The target is a transcriptional repressor of the BlaI/MecI family from Gammaproteobacteria.

Target sequence: MNNLPKPTKTELAILNIMWMISPATVRQIHEEIIKNGKTSYTTTLKMLQVMHQKGLVTRNSENKAHIYDPTLTKKATQRQMLEDLKNRLFGGSISSLVLQALGTNKTTKQSELDEIKALLDKVEENN

Starting nanobody, numbered sequentially along its chain: QVQLVESGGGLVQPGRSLRLSCAASGYSVGDYRNAWYRQAPGKQRELVASIGANGKLNYADSVKGRFTISRDNGKNTVYLQMNSLKPEDTAVYYCNVGYEDYWGQGTQVTVSS

In silico complex, binder last:
Amino acid sequence: MNNLPKPTKTELAILNIMWMISPATVRQIHEEIIKNGKTSYTTTLKMLQVMHQKGLVTRNSENKAHIYDPTLTKKATQRQMLEDLKNRLFGGSISSLVLQALGTNKTTKQSELDEIKALLDKVEENN
Amino acid sequence: QVQLVESGGGLVQPGRSLRLSCAASGYSVGDYRNAWYRQAPGKQRELVASIGANGKLNYADSVKGRFTISRDNGKNTVYLQMNSLKPEDTAVYYCNVGYEDYWGQGTQVTVSS
């Protein structure tokens, strides 16, 4: 199950819309896409068809129109993509990935640091 | 490998209730869209209820207010509570994980006087 293909940048943008509005028709998804860019209805349809072939979305035609839902939760997709990034760029090292994300450039806000500290405390408690 | 095993079907009188279970293995039910479908003889398989990947519940119009889909992540099981059953609900019920081709063998529900 965790071997679903990693979504492309464009596919992930579509998934973010779908996590907000699905179950949804192609038209409904397309209307959300064009709020921030120019794309044709036909392009949106083709992208959803490819995503369905790859297993990224499910499709139901019960109501005479195709209704699309994401296959994975947003959290499961985040885990999949983080695992892929960790393995491909950070040698499988979660500490290397986290250190790079936090960085020494000090772009992380204090509220995010507080959340990260709380998360680290929770992880240590469970170990 | 994904496996889905439906259970809980049977023969019941109209107006009674049944609870279907779908025990899943090979994936976590909480990470995926989950659905129940049904197929009556001579008819196409139809969506009955779903828990979307975004947490939204969806029901076919014919079952709204009578059926409830739920899941228990600890038992890795999806349920369909079917109340106020009607003869028209007679079908084989299948659970389905969020992407194609993973179906159980189904469980028969027969509603008859």

All structures and effects described here come from computational prediction, and real binding may differ.

Round 1 mutated the binder's Gly26 to Val and Arg33 to Leu, both in CDR1, and predicted affinity was essentially unchanged. Leu33 gave up arginine's salt bridge to target Asp69 but kept the backbone hydrogen bond to Thr71 and lay against Thr58, Asp69 and Thr71, so packing may have offset the lost charge pair. Val26 made no lasting contact. The starting design remained the template, the best design so far.

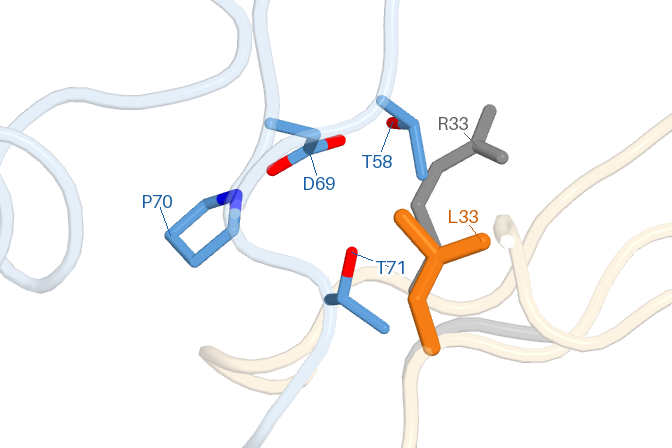
Arg33 to Leu near target Thr58, Asp69 and Thr71, with the old side chain gray, the new one orange and target residues blue. Here and below, any dashes link polar atoms that lie close in one sampled model; the text follows the consensus of the predictions, so the two can differ.

Round 2 changed Lys56 to Arg in CDR2 and Tyr99 to His in CDR3, and the result was superior by the score. Lysine had hydrogen-bonded to the backbone of target Met20. Arginine, with its broader array of donors, also bonded to the backbone of Ile21 and rested against that residue, a plausible source of the gain. His99 only grazed the target, where tyrosine had leaned on Gly55. Both mutations entered the template.

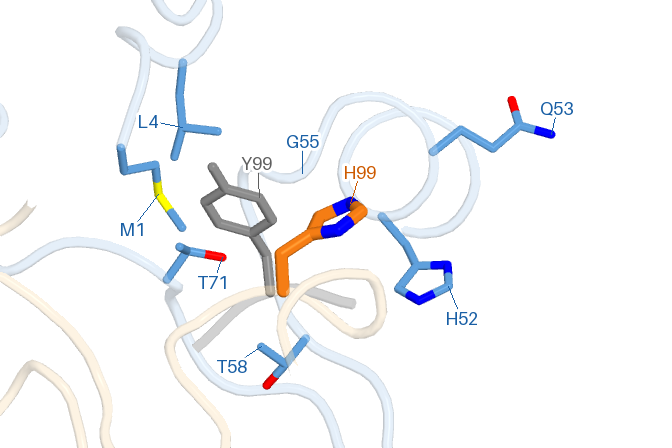
Tyr99 to His, with target Leu4, His52, Gly55 and Thr58.

In round 3, Gly26 to Asn with Arg33 to Thr was predicted to impair binding severely. Thr33 kept the backbone bond to target Thr71 and added one to the backbone of Pro70, but lost the salt bridge and packing at Asp69. Unlike leucine, it may have been too short to compensate. Position 26 still only brushed target Met1. The template was kept.

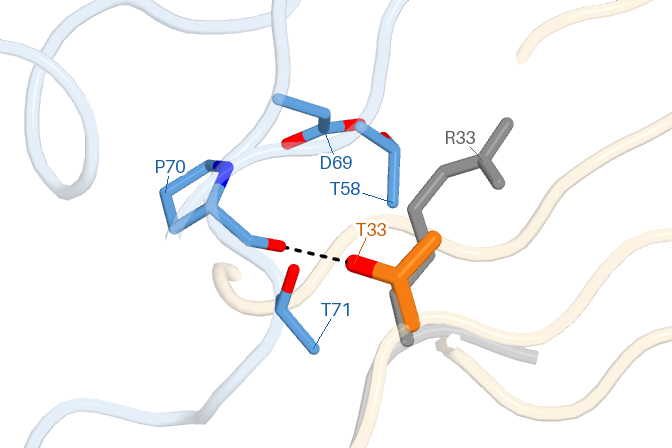
Arg33 to Thr, with target Thr58, Asp69, Pro70 and Thr71.

Round 4 tried Ala53 to Lys and Asn54 to Phe in CDR2, and predicted affinity fell steeply. The variant could not be placed reliably on the target and was dropped. Ala53 had nestled against target Pro70, Leu72 and Thr73, probably leaving little room for lysine. Asn54 had hydrogen-bonded to the backbone of Trp19 and Ser22, which a phenyl ring cannot do.

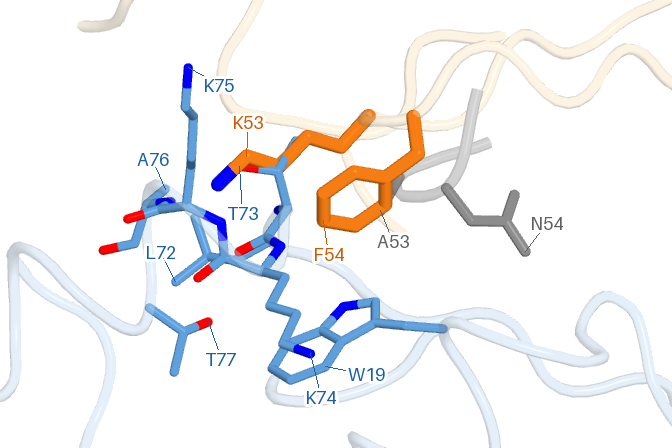
Ala53 to Lys and Asn54 to Phe, laid onto the earlier pose near target Trp19, Leu72 and Thr73.

Tyr32 to Leu and Gly52 to His, in round 5, were together predicted to be very harmful and were discarded. No dependable binding mode emerged. The mutations removed a CDR1 ring that had covered target Met1, Thr71 and Leu72, and added bulk where a CDR2 glycine had skimmed Asp69. Either could have been responsible.

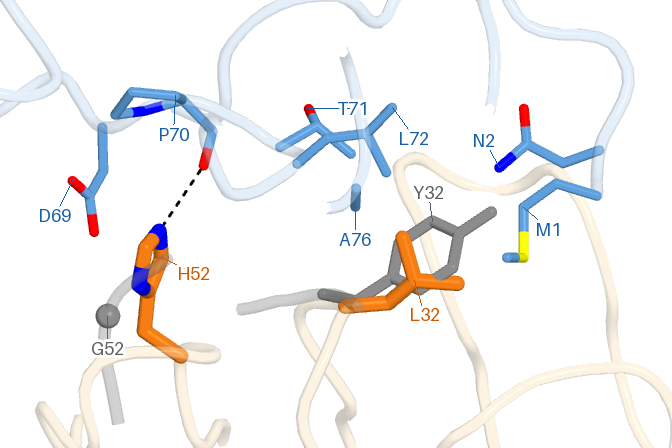
Tyr32 to Leu and Gly52 to His, with target Met1, Asp69, Thr71 and Leu72.

Round 6 paired Gly26 to Ile with Ala53 to Phe and was far inferior by the score. The binder's placement was again uncertain, and the template stood. Since position 26 had hardly met the target, the likelier cause was a large ring crowding alanine's place beside target Pro70, Leu72 and Thr73.

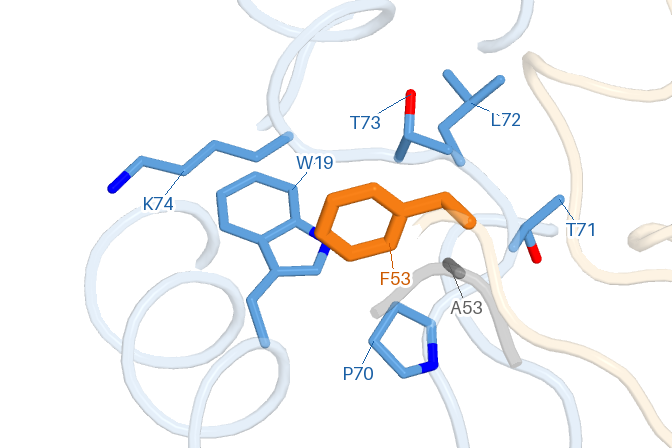
Ala53 to Phe, laid onto the earlier pose beside target Pro70, Leu72 and Thr73.

With Gly26 to Val and Tyr102 to Gln in round 7, predicted affinity increased. Neither new residue held a steady contact, and CDR3 gave up Tyr102's packing against target Met1, while the binder's His99 settled against Leu4. These contacts did not clearly explain the gain. Both mutations were carried forward.

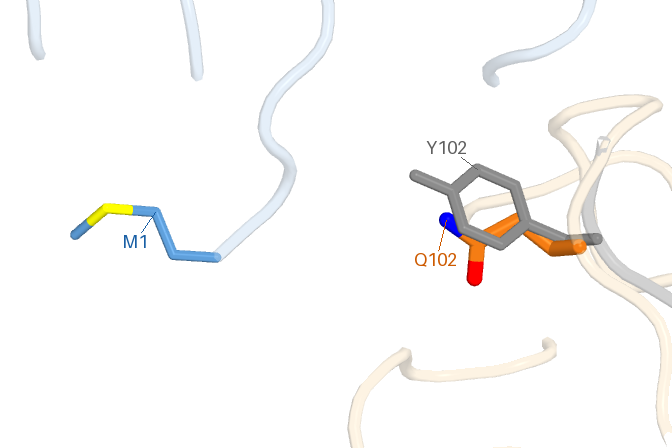
Tyr102 to Gln, with target Met1.

Round 8 introduced Asn54 to Val and Glu100 to Phe, which were predicted to impair binding greatly. Val54 still touched target Trp19 but lost the hydrogen bonds to the backbone there and at Ser22, and the binder's Arg56 no longer lay against Ile21. In CDR3, Glu100 had bonded to target His52 and the backbone of Arg59, whereas Phe100 found no stable partner. Losing polar anchors in both loops probably explained the drop, and neither mutation was kept.

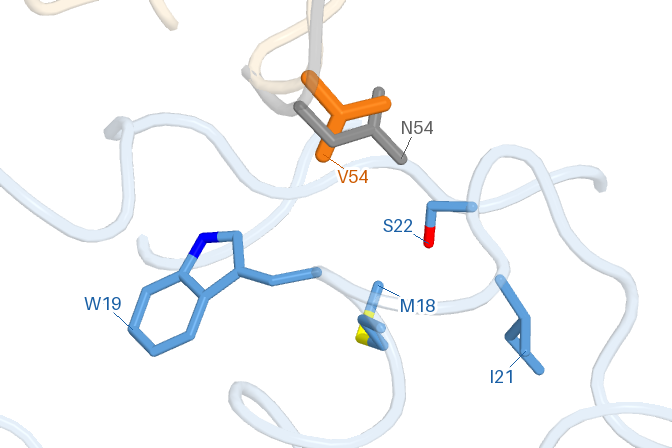
Asn54 to Val, with target Met18, Trp19, Ile21 and Ser22.

In round 9, Arg33 to Tyr with His99 to Lys was predicted to be helpful. Tyr33 gave up the salt bridge to target Asp69 and a hydrogen bond to Thr58, but spread across Thr58, Asp69 and Thr71 and hydrogen-bonded to Asn60. A broad ring with a polar tip seemed to suit this surface. The binder's Tyr37 also came to rest on Asn60, and its Glu100 now bonded to Thr58. Lys99 made only glancing contact with target Leu4. This variant became the template.

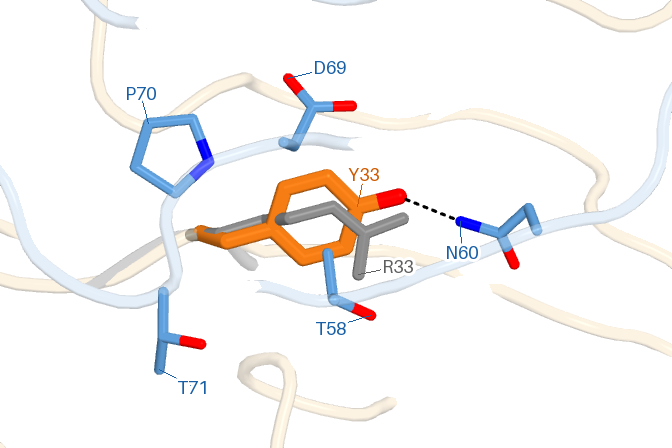
Arg33 to Tyr, with target Thr58, Asn60, Asp69 and Thr71.

Round 10 changed Ala53 to Asn and Arg56 to Phe, and predicted affinity decreased. Asn53 gained hydrogen bonds to the backbone of target Trp19 and Lys74, but left Pro70, and the neighboring Asn54 lost its packing on Trp19 and its bond to Ser22. Phe56 exchanged the bonds to target Met20 and Ile21 for contact with Pro23. The new bonds apparently did not repay the disturbance to CDR2, and the template was retained.

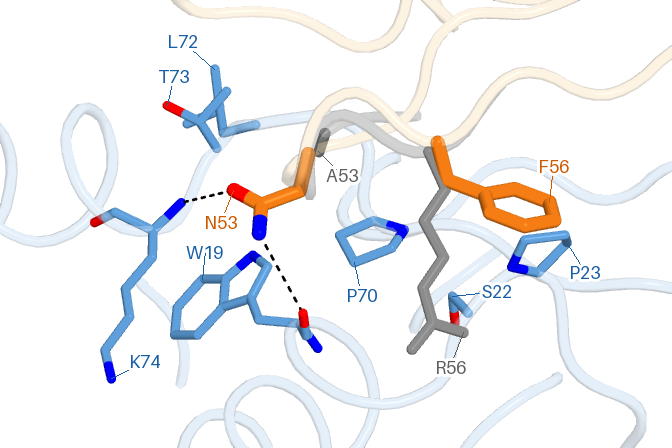
Ala53 to Asn and Arg56 to Phe, with target Trp19, Pro23, Pro70 and Lys74.

Round 11, Tyr33 to Arg with Glu100 to Ser, was inferior by the score and was set aside. Arginine restored the salt bridge to target Asp69, but Asn60 lost its contacts with binder positions 33 and 37. Ser100 barely reached target His52, apparently too short to maintain glutamate's hydrogen bonds.

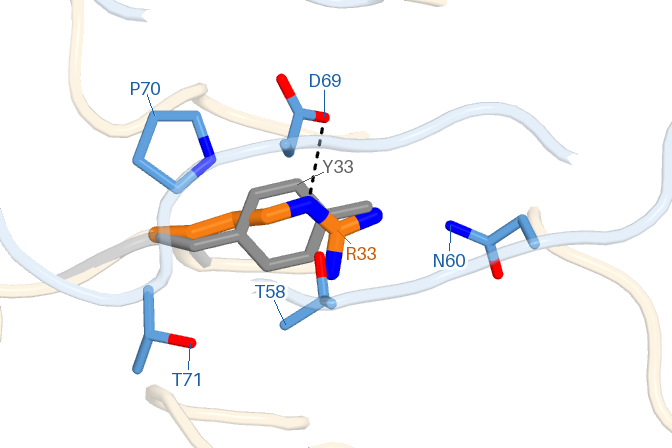
Tyr33 to Arg, with target Thr58, Asn60, Asp69 and Thr71.

For round 12, Tyr33 to Asn and Glu100 to Trp lowered predicted affinity sharply. The variant had no trustworthy pose and was not adopted. Asparagine probably could not span the surface that tyrosine had covered, and tryptophan lacked the carboxylate that had engaged target His52, Thr58 and Arg59.

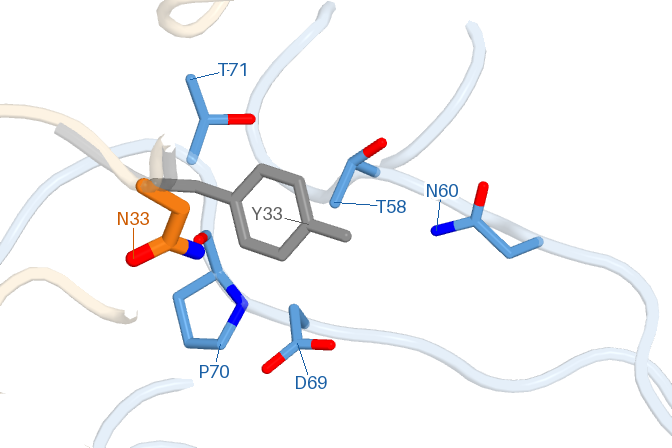
Tyr33 to Asn, laid onto the earlier pose near target Thr58, Asn60 and Asp69.

Val26 to Phe and Asn54 to Ile, in round 13, were predicted to be harmful and were left out. Phe26 had no consistent contact. Like valine earlier, Ile54 touched target Trp19 without making asparagine's hydrogen bonds, and the binder's Arg56 lost its bond to Met20 and its packing on Ile21. This suggested that Asn54 also helped to seat the rest of its loop.

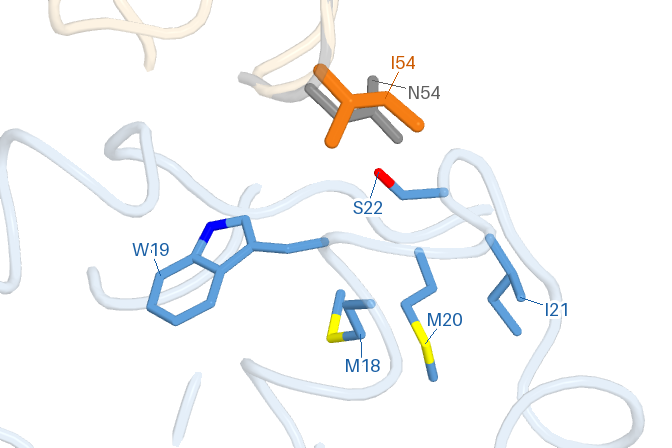
Asn54 to Ile, with target Trp19, Met20, Ile21 and Ser22.

Round 14 tested Tyr27 to Trp and Lys99 to Met, a pair predicted to be harmless but no better. Trp27 lost tyrosine's contact with target Asn2, while the hydrophobic Met99 sat more firmly against Leu4. These changes may have been minor or may have canceled out. The template did not change.

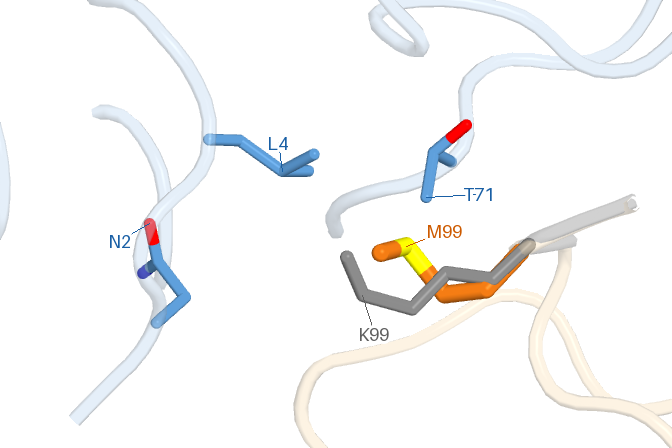
Lys99 to Met, with target Asn2, Leu4 and Thr71.

In round 15, Tyr33 to Phe with Gly52 to His was far inferior by the score and was rejected. Lacking the hydroxyl, Phe33 lost the bond to target Asn60, though it stayed against Thr58 and Thr71. The binder's new His52 pressed on target Asp69, the pose shifted, and binder Ala53 and Arg56 lost packing on Thr73 and Ile21, respectively. Together with round 5, this suggested too little room for histidine at position 52.

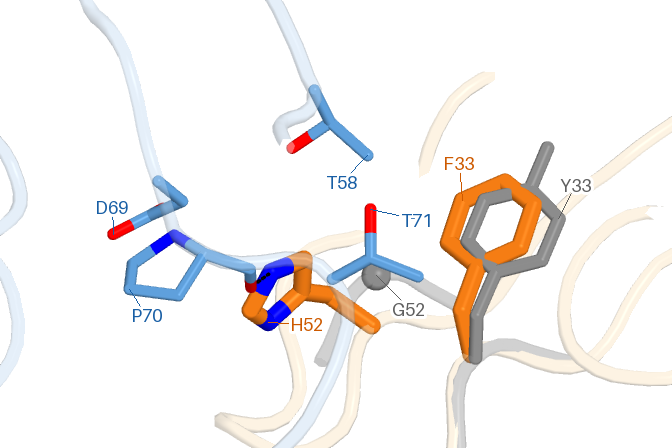
Tyr33 to Phe and Gly52 to His near target Thr58, Asp69 and Thr71, with the old binder laid onto the new pose.

Round 16 combined Tyr33 to Arg with Lys99 to Phe and was predicted to impair binding. Phe99 rested against target Leu4. As in round 11, Arg33 regained the salt bridge to Asp69 at the expense of the Asn60 contacts, and here the binder's Glu100 also lost its bond to Thr58. The repeated decline pointed to tyrosine as the better fit at position 33, and the template was kept.

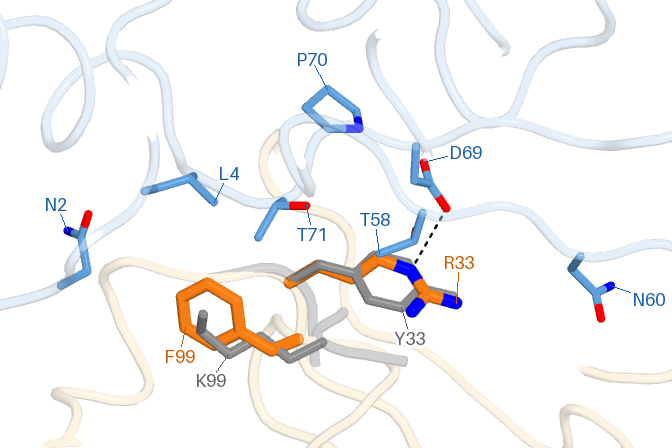
Tyr33 to Arg and Lys99 to Phe, with target Leu4, Thr58, Asn60 and Asp69.

Round 17 mutated Val26 to Phe and Tyr33 to Asn, and predicted affinity decreased greatly. No reliable complex was obtained, so neither mutation was retained. Phe26 had still allowed a pose in round 13, whereas Asn33 had also been present when the pose was lost in round 12, making the missing tyrosine ring the likelier cause.

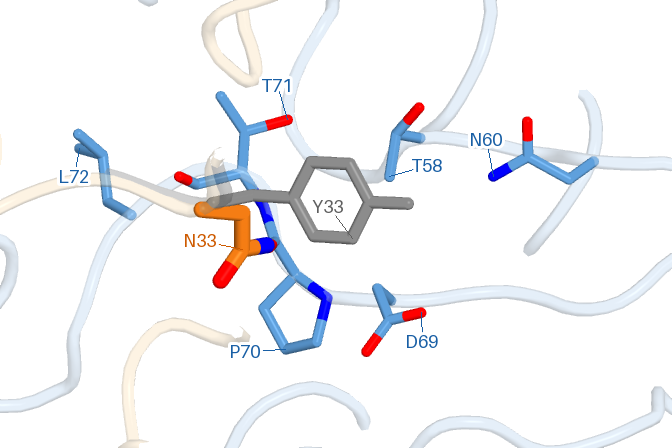
Tyr33 to Asn, laid onto the earlier pose near target Thr58, Asn60, Asp69 and Thr71.

In round 18, Arg56 to Tyr with Val97 to Ile left predicted affinity about level, and the template stayed. Tyr56 traded the bonds to the backbone of target Met20 and Ile21 for packing on Pro23, while CDR3 position 97 still only skimmed Thr71. A ring thus seemed tolerable at position 56, hinting that the decline in round 10 owed more to Asn53.

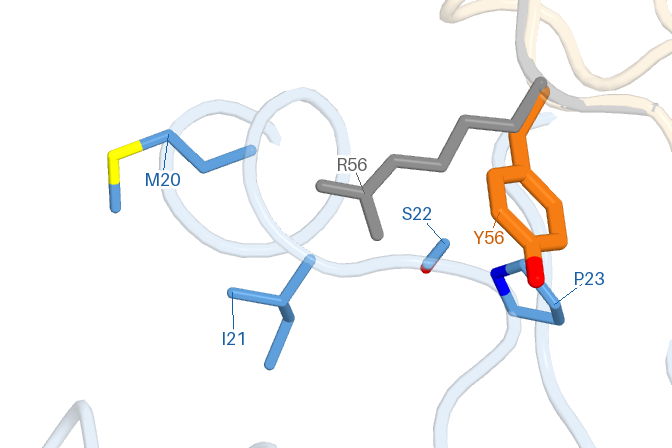
Arg56 to Tyr, with target Met20, Ile21, Ser22 and Pro23.

The best design was the template from round 9, carrying Gly26 to Val, Arg33 to Tyr, Lys56 to Arg, Tyr99 to Lys and Tyr102 to Gln. It was far superior to the start by the score, and its interface was predicted with confidence.

Final sequence: QVQLVESGGGLVQPGRSLRLSCAASVYSVGDYYNAWYRQAPGKQRELVASIGANGRLNYADSVKGRFTISRDNGKNTVYLQMNSLKPEDTAVYYCNVGKEDQWGQGTQVTVSS

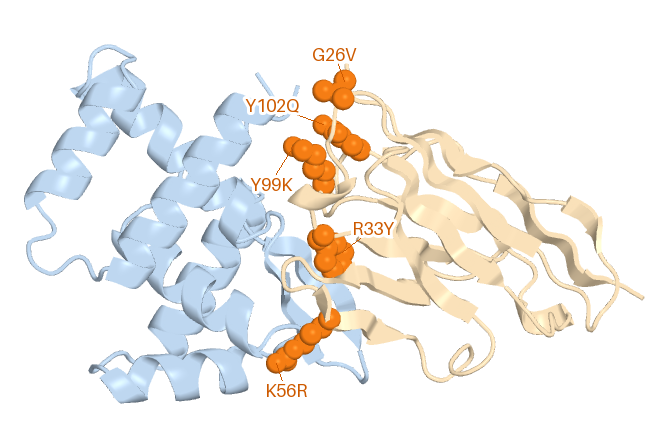
The final complex, with the target pale blue, the binder pale orange and the side chains that differ from the start as orange spheres.

Against this target, the predictions favored a binder whose Tyr33 covered target Thr58, Asp69 and Thr71 and hydrogen-bonded to Asn60, with framework Tyr37 and Leu47 also meeting Asn60. Beside it, binder Tyr32 lay on target Thr71 and Leu72, and the never-mutated Asp31 formed a salt bridge with Arg79 and a backbone bond with Thr73. In CDR2, they favored small residues at 52 and 53, Asn54 to bond to the target backbone at Trp19 and Ser22, and Arg56 to do so at Met20 and Ile21, although tyrosine there appeared acceptable. In CDR3, they favored Glu100, which reached target His52, Thr58 and Arg59. Binder positions 26 and 99 seemed more permissive.

Because mutations came in pairs, each preference is an inference. The changes to avoid, as predicted, were short polar residues at 33, added bulk at 52 or 53, hydrophobic replacements for Asn54 and removal of the carboxylate at 100.